# Reading a Helical Binder Against an NTF2 Domain, One Mutation at a Time

A histidine sits on an exposed strand of the target, and four side chains of the starting binder converge on it. Around it lie an aspartate on the same strand, a patch of small and greasy strand residues, and, farther off, two arginines. The target is the NTF2 domain-containing protein from Xylariales; the binder is a 64-residue minibinder that docks two helices against this surface. Structures and outcomes alike are computed, not measured: they are likely, but no experiment has checked them.

Target sequence: MHLEHLGKLVFKAADRFVEYYYDTLNKPHRSSSPTQGLSQFYASTSARLTAAGLTPDISINGHVCSSASGAVQEFQDLLEKQGHPVHFDVLSVDAHPVNPHYVLGSTDPEVQSDRGDKLSLSLQVAGTVRFGKGDEAVVRGFNDAFVLVPHWEAQGRNAPRGLRKWVAISQNLRYL

Starting binder sequence: MSREERERRKRRFRRMEAEALNQYLTRVTQGYRNMGLSPEEIAELEQEIIARHAARMARLIAEL

Co-folded model of the target and the binder:
Amino acid sequence: MHLEHLGKLVFKAADRFVEYYYDTLNKPHRSSSPTQGLSQFYASTSARLTAAGLTPDISINGHVCSSASGAVQEFQDLLEKQGHPVHFDVLSVDAHPVNPHYVLGSTDPEVQSDRGDKLSLSLQVAGTVRFGKGDEAVVRGFNDAFVLVPHWEAQGRNAPRGLRKWVAISQNLRYL
Amino acid sequence: MSREERERRKRRFRRMEAEALNQYLTRVTQGYRNMGLSPEEIAELEQEIIARHAARMARLIAEL
Repeated sequence: MHLEHLGKLVFKAADRFVEYYYDTLNKPHRSSSPTQGLSQFYASTSARLTAAGLTPDISINGHVCSSASGAVQEFQDLLEKQGHPVHFDVLSVDAHPVNPHYVLGSTDPEVQSDRGDKLSLSLQVAGTVRFGKGDEAVVRGFNDAFVLVPHWEAQGRNAPRGLRKWVAISQNLRYL
Repeated sequence: MSREERERRKRRFRRMEAEALNQYLTRVTQGYRNMGLSPEEIAELEQEIIARHAARMARLIAEL
């Protein structure tokens, strides 16, 4: 029973995260706003997680994006170097809970709730990515792995609308 | 792309995926152990994860 509820939460979190994340990647650059760009999906957007010492660990084909203030931009730049536009088609998502008592960055006593809002989880996403258009397009298979944690600022009655409920502290994209 | 280059890409990808699978399994199995699942339940989940990974790898490699 507890595992059934946890499994539903994990599935919902993963499904929502993957849908919005790749939609954002696939429709680049109408706005560079932190709340509308790719950065919204990473722990660096959270003041609480950042104050707790978390910096997202992002890698692509073995290359670690090492810029603390620009790792997400470096990631996007590396993708766009392969070809423009970039388009991901997600074919499968695998997700599991990692820590049902994740509290790093939380300063709120109410986070002691057992609803799973204090969950961390690990995802594997697979599919294809297309670089470019038309006859010059190159399609490659990809796997993308994330570790997600709660976006504490998005929880609570008075949380700003539009904040992602989950953010990545780790990402490892590999493509052929 | 030459056949030699395509095979090098496949070998590199397989190596990266083996490392990524190991990290994923380590995280997930430790998480379930901390949640109190039995070794038998964890072994079943691990086998399912490995099987799904193998199926994804086979499909991705075959399409090259």

The histidine is target His96, and the aspartate is target Asp94. In the starting design, binder Val28 and Tyr32 on helix 1 and Ile49 and Arg52 on helix 2 all meet His96. Farther along helix 1, binder Phe13 covers target Arg174, Tyr175 and Leu176. The starting design is the first running best.

## 1. Arg52His and Leu60Thr

Both mutations are on helix 2. Here's the takeaway for Arg52His with Leu60Thr: predicted binding deteriorates, by a wide margin. Arg52 forms a salt bridge with target Asp94 and a hydrogen bond to His96; His52 only grazes Asp94. Thr60 keeps Leu60's contact with target Gly141 and adds Phe142 and a hydrogen bond to Asn143. The likelier weak point is therefore position 52, where a shorter, less reliably charged side chain gives up the salt bridge, although binder Arg56 picks up one with Asp94. The running best is unchanged.

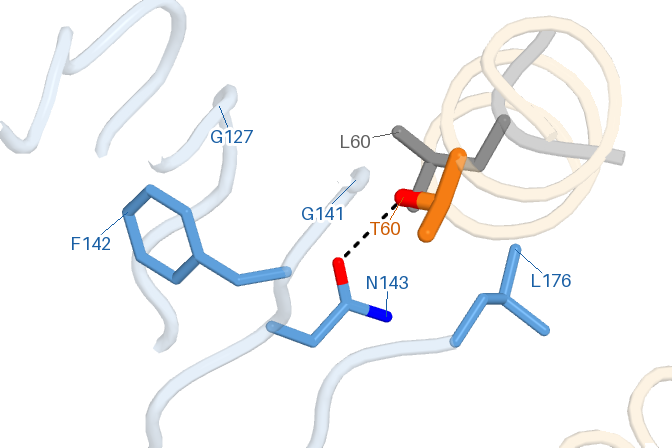
Leu60Thr in close-up, with the old side chain gray, the new one orange and target residues, including Gly141, Phe142 and Asn143, in blue. Only one of the repeated predictions is pictured each time, with dashes for its possible hydrogen bonds; the text goes by what most predictions agree on, which may be fewer bonds.

## 2. Phe13Trp, Tyr24Ile and Tyr32Trp

Three aromatic positions on helix 1 change together. Phe13Trp, Tyr24Ile and Tyr32Trp in the binder: likely a much poorer binder than the running best. Before the change, Tyr24 hydrogen-bonds to Asp94 and lies across target His96, Ser122, Leu123 and Gln124, while Tyr32 hydrogen-bonds to His96 and rests on Pro97. Afterwards the model finds no placement it trusts, so there are no new contacts to read. Ile24 cannot hydrogen-bond through its side chain, which may contribute, but the three mutations cannot be separated. The starting design remains the running best.

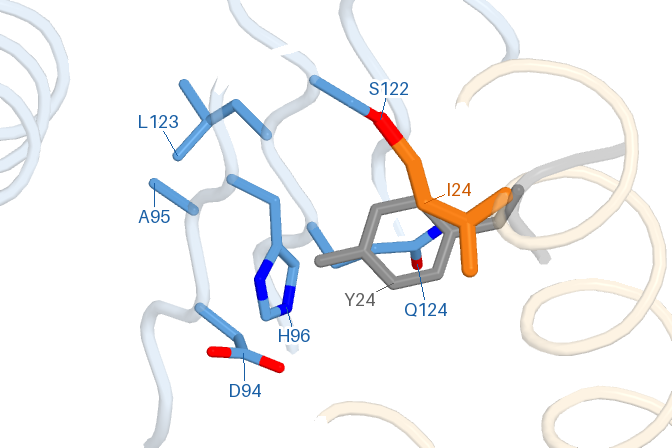
Tyr24Ile beside target Asp94, His96, Ser122, Leu123 and Gln124.

## 3. Arg9Asp and Val28Tyr

Both mutations are on helix 1. Note re Arg9Asp with Val28Tyr: the pair is predicted to weaken affinity for the target severely. Arg9 starts near target Arg140, a like-charge pairing, so an aspartate there might look attractive. Val28 is a compact side chain against His96, and tyrosine is much bulkier. The model no longer places the binder reliably, and crowding at position 28 is one possible reason. The contacts cannot show which mutation matters more. The running best stays put.

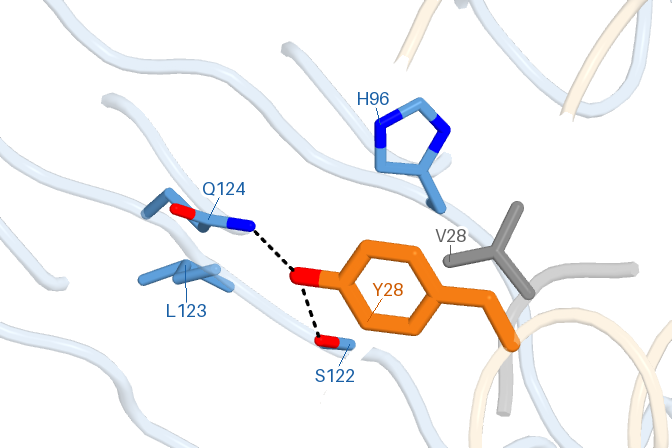
Val28Tyr near target His96, Ser122, Leu123 and Gln124.

## 4. Arg27Met, Val28Asn and Ile49His

Two neighbors on helix 1 and one residue on helix 2 change. Given Arg27Met, Val28Asn and Ile49His, the variant is expected to fall far short of the running best in binding the target. Arg27 had rested on target Val147, while Val28 and Ile49 both pressed against His96. Asn28 and His49 replace two greasy side chains with polar ones, which probably weakens that packing. With no dependable pose, this remains an inference, and the blame cannot be divided. The starting design is still the one to beat.

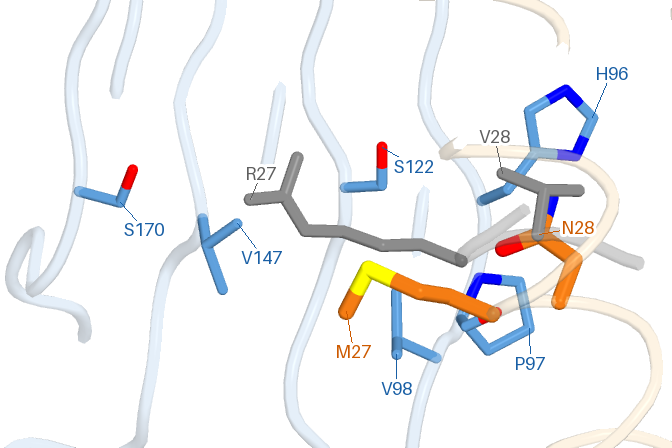
Arg27Met and Val28Asn near target His96, Pro97, Val98 and Val147.

## 5. Arg9Leu, Arg12Ala and Tyr24His

All three positions are on helix 1. With Arg9Leu, Arg12Ala and Tyr24His installed, the binder will, by prediction, prove an inferior binder. Leu9 and Ala12 make only glancing contact with the target. His24 keeps a hydrogen bond to Asp94 and gains one to target Ser122, but no longer covers His96 or Leu123. Nearby, binder Phe13 trades Arg174 and Tyr175 for Gly141 and Phe142. The smaller ring at position 24 probably covers less surface, though the three mutations are not isolated. Nothing is carried forward.

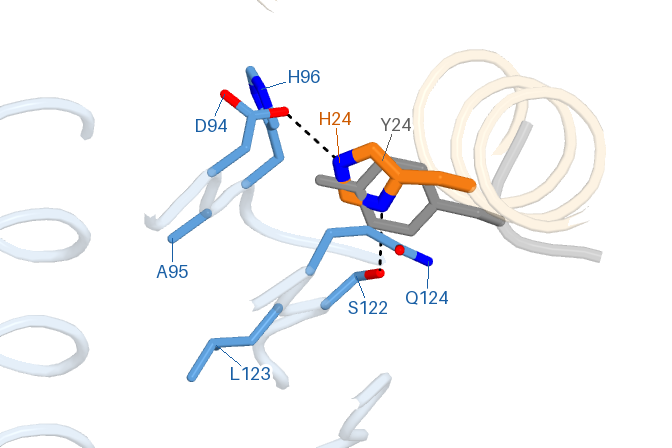
Tyr24His beside target Asp94, His96, Ser122, Leu123 and Gln124.

## 6. Arg27Thr, Tyr32Leu and Arg52Asn

The mutations span both helices. Looking at Arg27Thr, Tyr32Leu and Arg52Asn, the predicted binding verdict is strongly unfavorable. The binder settles in a different pose. Thr27 finds new neighbors in target Ala145, Ser170, Gln171 and Asn172, with a hydrogen bond to Asn172. Leu32 moves to Val98 and loses the hydrogen bond to His96, while Asn52 merely brushes His96. Asn52 has no charge to offer Asp94, a plausible part of the loss. The running best does not change.

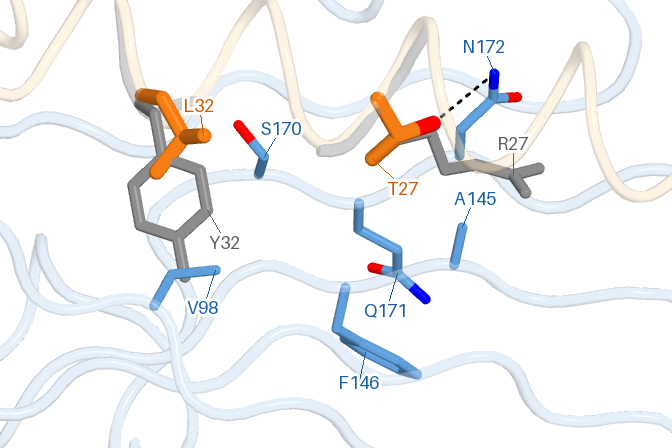
Arg27Thr and Tyr32Leu, with the old binder laid onto the new pose, near target Val98, Ala145, Gln171 and Asn172.

## 7. Ala20Trp, Tyr24Thr and Gly31Phe

Helix 1 gains two large aromatics and loses one. Here's the takeaway for Ala20Trp, Tyr24Thr and Gly31Phe: predicted binding deteriorates. Trp20 reaches target His96, Leu123 and Gln124, with a hydrogen bond to Gln124, where Ala20 had made only light contact. Phe31 meets a greasy group including target Leu6, Pro97 and Val98. Thr24, however, keeps only His96, and the whole pose shifts, pulling Phe13 off Arg174 and Tyr175. The added bulk may force that shift, so more contact at two positions need not mean a better fit. The starting design stays ahead.

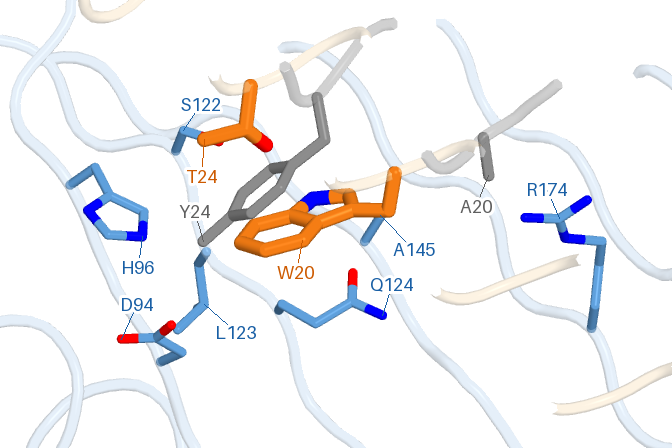
Ala20Trp and Tyr24Thr near target Asp94, His96, Leu123, Gln124 and Arg174.

## 8. Ala20Glu and Arg27Leu

Both mutations are again on helix 1. Ala20Glu and Arg27Leu in the binder: likely a better binder than the running best. Glu20 hydrogen-bonds to target Gln124 and Asn172 and lies against Ala145 and Arg174. Leu27 swaps Arg27's contact with Val147 for one with Val98. An acidic side chain suits a polar pocket beside an arginine, and a greasy one suits a valine; both inferences fit the gain, but neither mutation is tested alone. Tyr24 loses its contact with Leu123. Glu20 and Leu27 are both carried forward in the new running best.

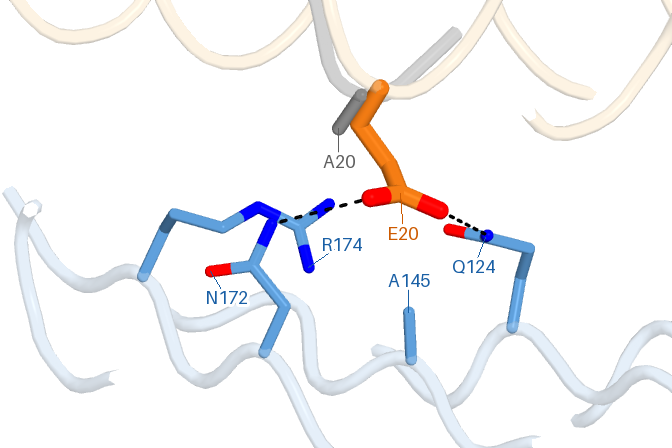
Ala20Glu among target Gln124, Ala145, Asn172 and Arg174.

## 9. Arg9Pro and Ile61Tyr

One mutation is near the start of helix 1, the other near the end of helix 2. Note re Arg9Pro with Ile61Tyr: the pair is predicted to leave affinity for the target about as it is. Pro9 removes the like charge near target Arg140 and only grazes Leu176. Tyr61 makes no lasting contact, and Ile61 had made little. Both positions lie at the edge of the interface, which may be why so little changes. Binder Arg56 gains a salt bridge with Asp94, while Tyr24 and Arg52 each lose a hydrogen bond. Neither mutation is kept.

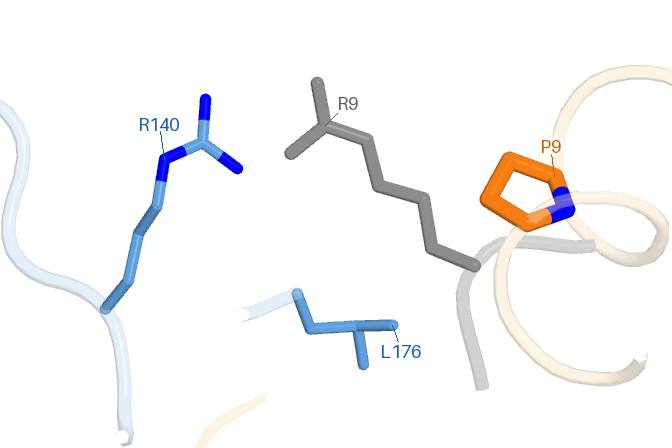
Arg9Pro near target Arg140 and Leu176.

## 10. Glu20Asp and Leu60Glu

One mutation shortens an acid on helix 1; the other places an acid on helix 2. Given Glu20Asp and Leu60Glu, the variant is expected to fall far short of the running best in binding the target. Glu20 had been hydrogen-bonded to target Gln124 and Asn172, and Leu60 had rested on Gly141. The model reaches no trustworthy pose. Asp20 is one carbon shorter and Glu60 puts a charge where a greasy side chain sat; either could hurt, and the pair does not say which. Glu20 and Leu60 stay.

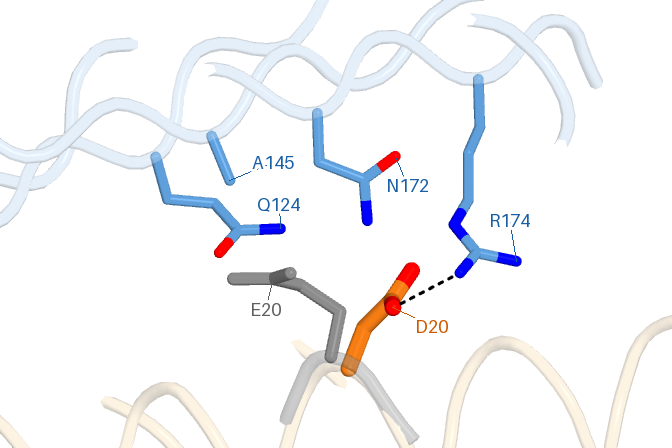
Glu20Asp near target Gln124, Ala145, Asn172 and Arg174.

## 11. Gln23Arg, Arg52Lys and Arg56Asp

One mutation is on helix 1 and two are on helix 2. With Gln23Arg, Arg52Lys and Arg56Asp installed, the binder will, by prediction, prove a superior binder. Lys52 stays against Asp94 and hydrogen-bonds to target Ser92, giving up Arg52's hydrogen bond to His96. Asp56 also hydrogen-bonds to Ser92 and keeps Arg56's contact with Ala126. Arg23 only skims Asn172. Lysine preserves the positive charge near Asp94, and the two new polar contacts with Ser92 plausibly help, though credit belongs to the trio. All three mutations join Glu20 and Leu27 in the new running best.

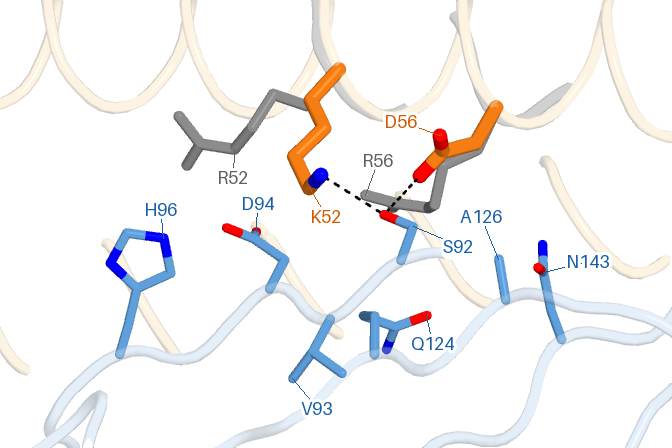
Arg52Lys and Arg56Asp near target Ser92, Asp94, His96 and Ala126.

## 12. Phe13Arg, Ile49Thr and Arg59Lys

The first mutation is on helix 1, the others on helix 2. Looking at Phe13Arg, Ile49Thr and Arg59Lys, the predicted binding verdict is unfavorable. Arg13 keeps Leu176 but loses Arg174 and Tyr175, and now sits near target Arg140, which carries the same charge. Thr49 barely reaches His96, where Ile49 had been snug. Lys59 makes no steady contact. Less greasy cover at position 49 is a reasonable suspect alongside Arg13, but the three are not separated. The running best holds.

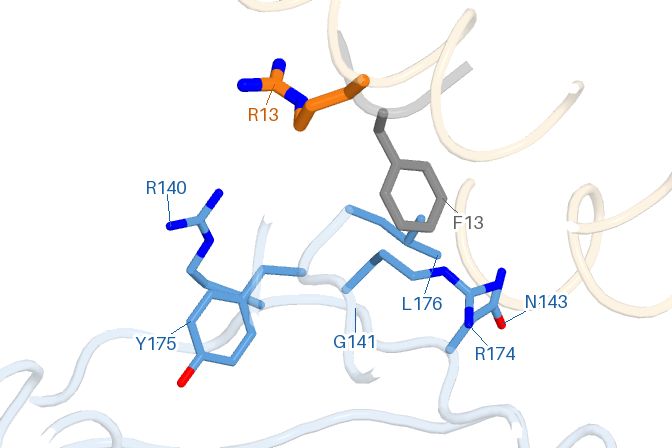
Phe13Arg near target Arg140, Arg174, Tyr175 and Leu176.

## 13. Val28Leu and His53Asn

These mutations touch the middle of helix 1 and of helix 2. Here's the takeaway for Val28Leu with His53Asn: predicted binding deteriorates sharply. The binder takes up a different pose, in which Leu28 leaves His96 for target Asn172. Asn53 gains a hydrogen bond to Arg174, where His53 had only skirted Asn143. Leucine is as greasy as valine but larger, so size may matter at position 28; the second mutation leaves that uncertain. Val28 and His53 are retained.

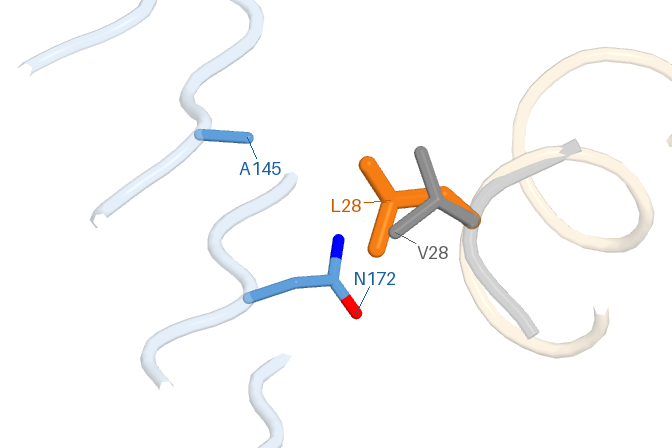
Val28Leu, with the old binder laid onto the new pose, near target Ala145 and Asn172.

## 14. Tyr24Leu and Tyr32Ala

Two helix 1 tyrosines are replaced. Tyr24Leu and Tyr32Ala in the binder: likely a poorer binder than the running best. Leu24 touches only target Gln124, losing the hydrogen bond to Asp94 and the contacts with Ser122 and Leu123. Ala32 reaches nothing steadily, so the hydrogen bond to His96 and the contact with Pro97 both go. Small or purely greasy side chains cannot replace a tyrosine's ring and hydroxyl together, a likely reason for the joint loss. Both tyrosines stay.

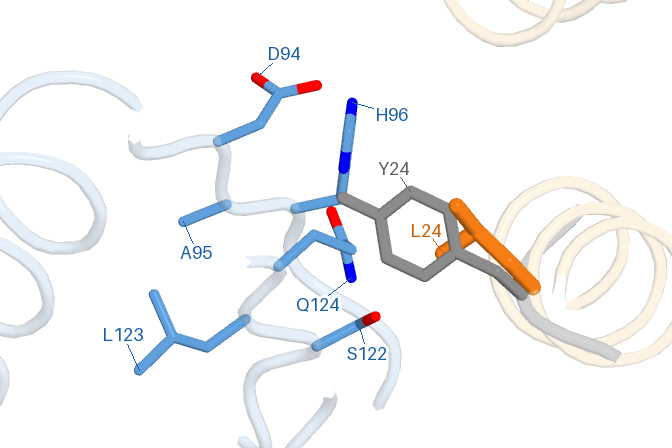
Tyr24Leu near target Asp94, Ser122, Leu123 and Gln124.

## 15. Glu20Asp and Tyr32Met

Both mutations are on helix 1. Note re Glu20Asp with Tyr32Met: the pair is predicted to weaken affinity for the target greatly. Asp20 keeps the hydrogen bonds to target Gln124 and Asn172 and gains a salt bridge with Arg174, losing only Ala145. Met32 still rests on Pro97 but has no hydrogen bond to His96. That lost polar contact may matter, yet the contacts as a whole do not explain so large a drop. The running best is unaltered.

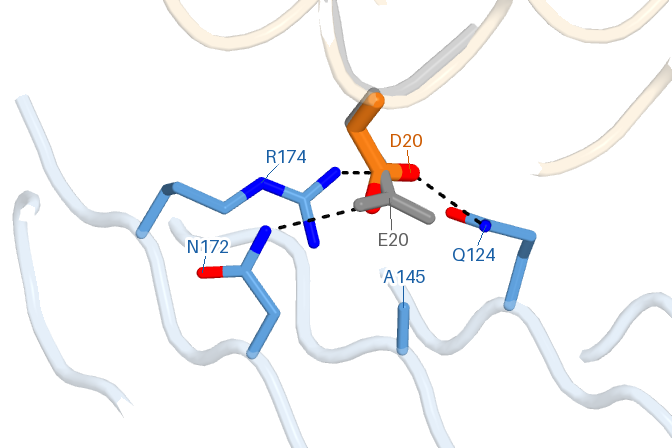
Glu20Asp near target Gln124, Ala145, Asn172 and Arg174.

## 16. Arg12Glu, Phe13Arg and Leu60Asn

Two neighbors on helix 1 change along with one residue on helix 2. Given Arg12Glu, Phe13Arg and Leu60Asn, the variant is expected to roughly equal the running best in binding the target. Arg13 again loses Arg174 and Tyr175 and sits near Arg140. Glu12 makes no steady contact. Asn60 hydrogen-bonds to the backbone of target Gly127 and touches Gly141 and Leu176. That polar contact may offset some of what Phe13 gave up, though the trio hides the individual effects. None of the three is carried forward.

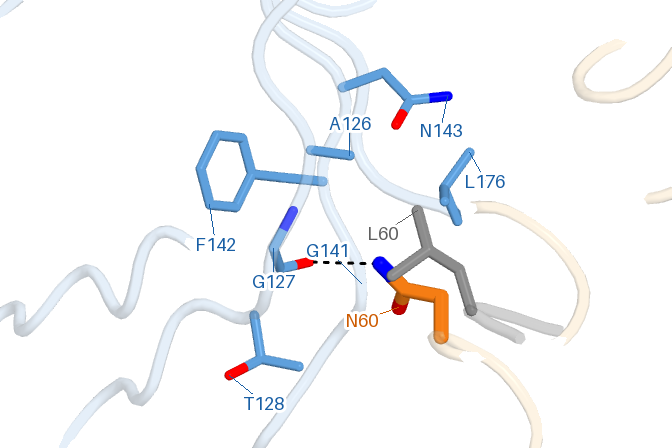
Leu60Asn near target Gly127, Gly141, Phe142 and Leu176.

## 17. Phe13Arg, Arg59Lys and Ile61Val

Helix 1 changes once, helix 2 twice. With Phe13Arg, Arg59Lys and Ile61Val installed, the binder will, by prediction, prove a far inferior binder. The pose is different, and none of the three new side chains keeps a steady contact with the target. Losing Phe13's aromatic cover probably contributes, but the same mutation came through in the previous design, so it cannot be the whole explanation. The running best stays as it was.

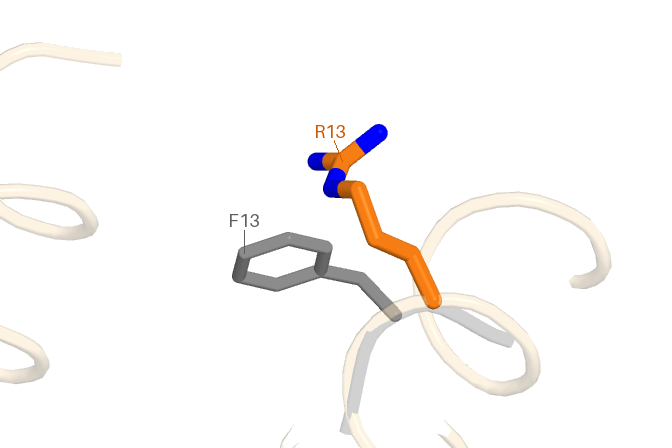
Phe13Arg, with the old binder laid onto the new pose and no target residue close enough to be drawn.

## 18. Arg9Asp and Lys52His

One mutation is on helix 1, one on helix 2. Looking at Arg9Asp and Lys52His, the predicted binding verdict is heavily unfavorable. In the running best, Arg9 hydrogen-bonds to the backbone of target Leu176 despite its closeness to Arg140, and Lys52 hydrogen-bonds to Ser92 and lies against Asp94. With both replaced, the model offers no credible pose. Histidine is a weaker source of positive charge beside Asp94, a likely factor, but Asp9 may share the blame. Arg9 and Lys52 remain.

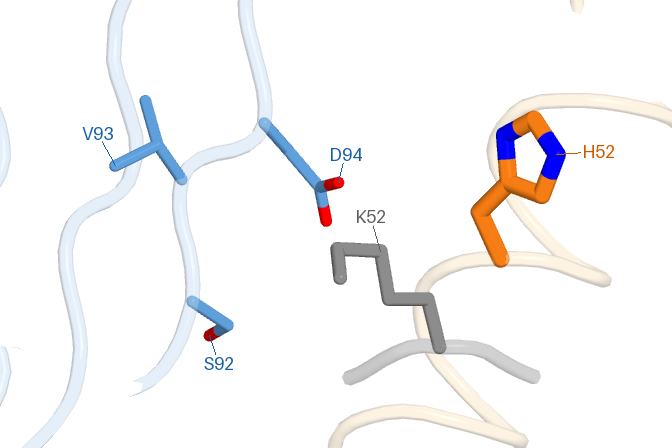
Lys52His near target Ser92, Val93 and Asp94.

## 19. Tyr24Ser and Leu27Val

Both mutations are on helix 1. Here's the takeaway for Tyr24Ser with Leu27Val: predicted binding holds roughly steady. Ser24 keeps only target Gln124, losing the hydrogen bond to Asp94 and the contacts with Ser122 and Leu123. Val27 stays against Val98, as Leu27 did. Swapping one greasy side chain for another is easy to accept at position 27; why the loss of so much contact at position 24 costs so little is not explained by the contacts. Tyr24 and Leu27 stay in the running best.

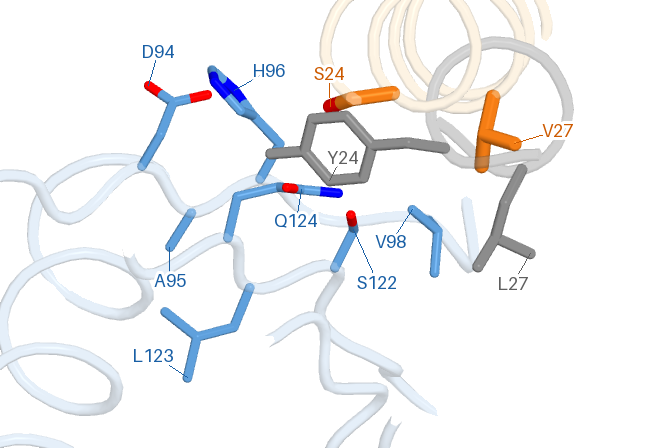
Tyr24Ser and Leu27Val near target Asp94, His96, Val98, Leu123 and Gln124.

## The overall best

The overall best is the design from section 11, carrying Ala20Glu, Gln23Arg, Arg27Leu, Arg52Lys and Arg56Asp. It is predicted to bind better than the starting design, and its modelled interface is confident.

Final binder sequence: MSREERERRKRRFRRMEAEELNRYLTLVTQGYRNMGLSPEEIAELEQEIIAKHAADMARLIAEL

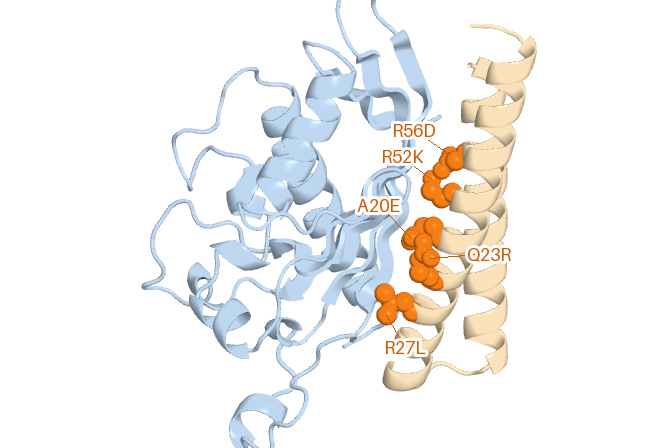
The whole final complex, with the target pale blue, the binder pale orange and the side chains that differ from the start shown as orange spheres.

## What this target wants from a binder

Around target His96, the predictions favor a compact, greasy side chain at binder position 28: valine stays, while tyrosine, asparagine and leucine all appear in heavily losing designs. Isoleucine at 49 is favored over histidine or threonine, and tyrosine at 32 over tryptophan, leucine, alanine or methionine. Every one of these replacements came with other mutations, so the pattern is suggestive, not proven.

Facing target Asp94, position 52 favors a long, positively charged side chain. Arginine and lysine both serve, with lysine also reaching Ser92; histidine and asparagine are best avoided. Aspartate at 56 is a promising partner for Ser92, tested only within a winning trio.

Near target Gln124, Asn172 and Arg174, position 20 favors glutamate. Aspartate fares badly in two pairs, even where most contacts survive, and tryptophan accompanies a shifted pose. Position 27, near Val98, accepts leucine or valine, while methionine and threonine appear only in losing groups.

Some positions call for caution. Phenylalanine at 13 looks like the safer choice over target Arg174, Tyr175 and Leu176, but arginine there ranges from harmless to very costly depending on its companions. Tyrosine at 24 makes many contacts, yet serine matches it in one pair. Position 60 tolerates asparagine in one trio, while threonine and glutamate sit in losing pairs. At position 9, proline is tolerated but aspartate is best avoided, even though target Arg140 is close by: nominally matching charges is not enough if the pose as a whole is lost.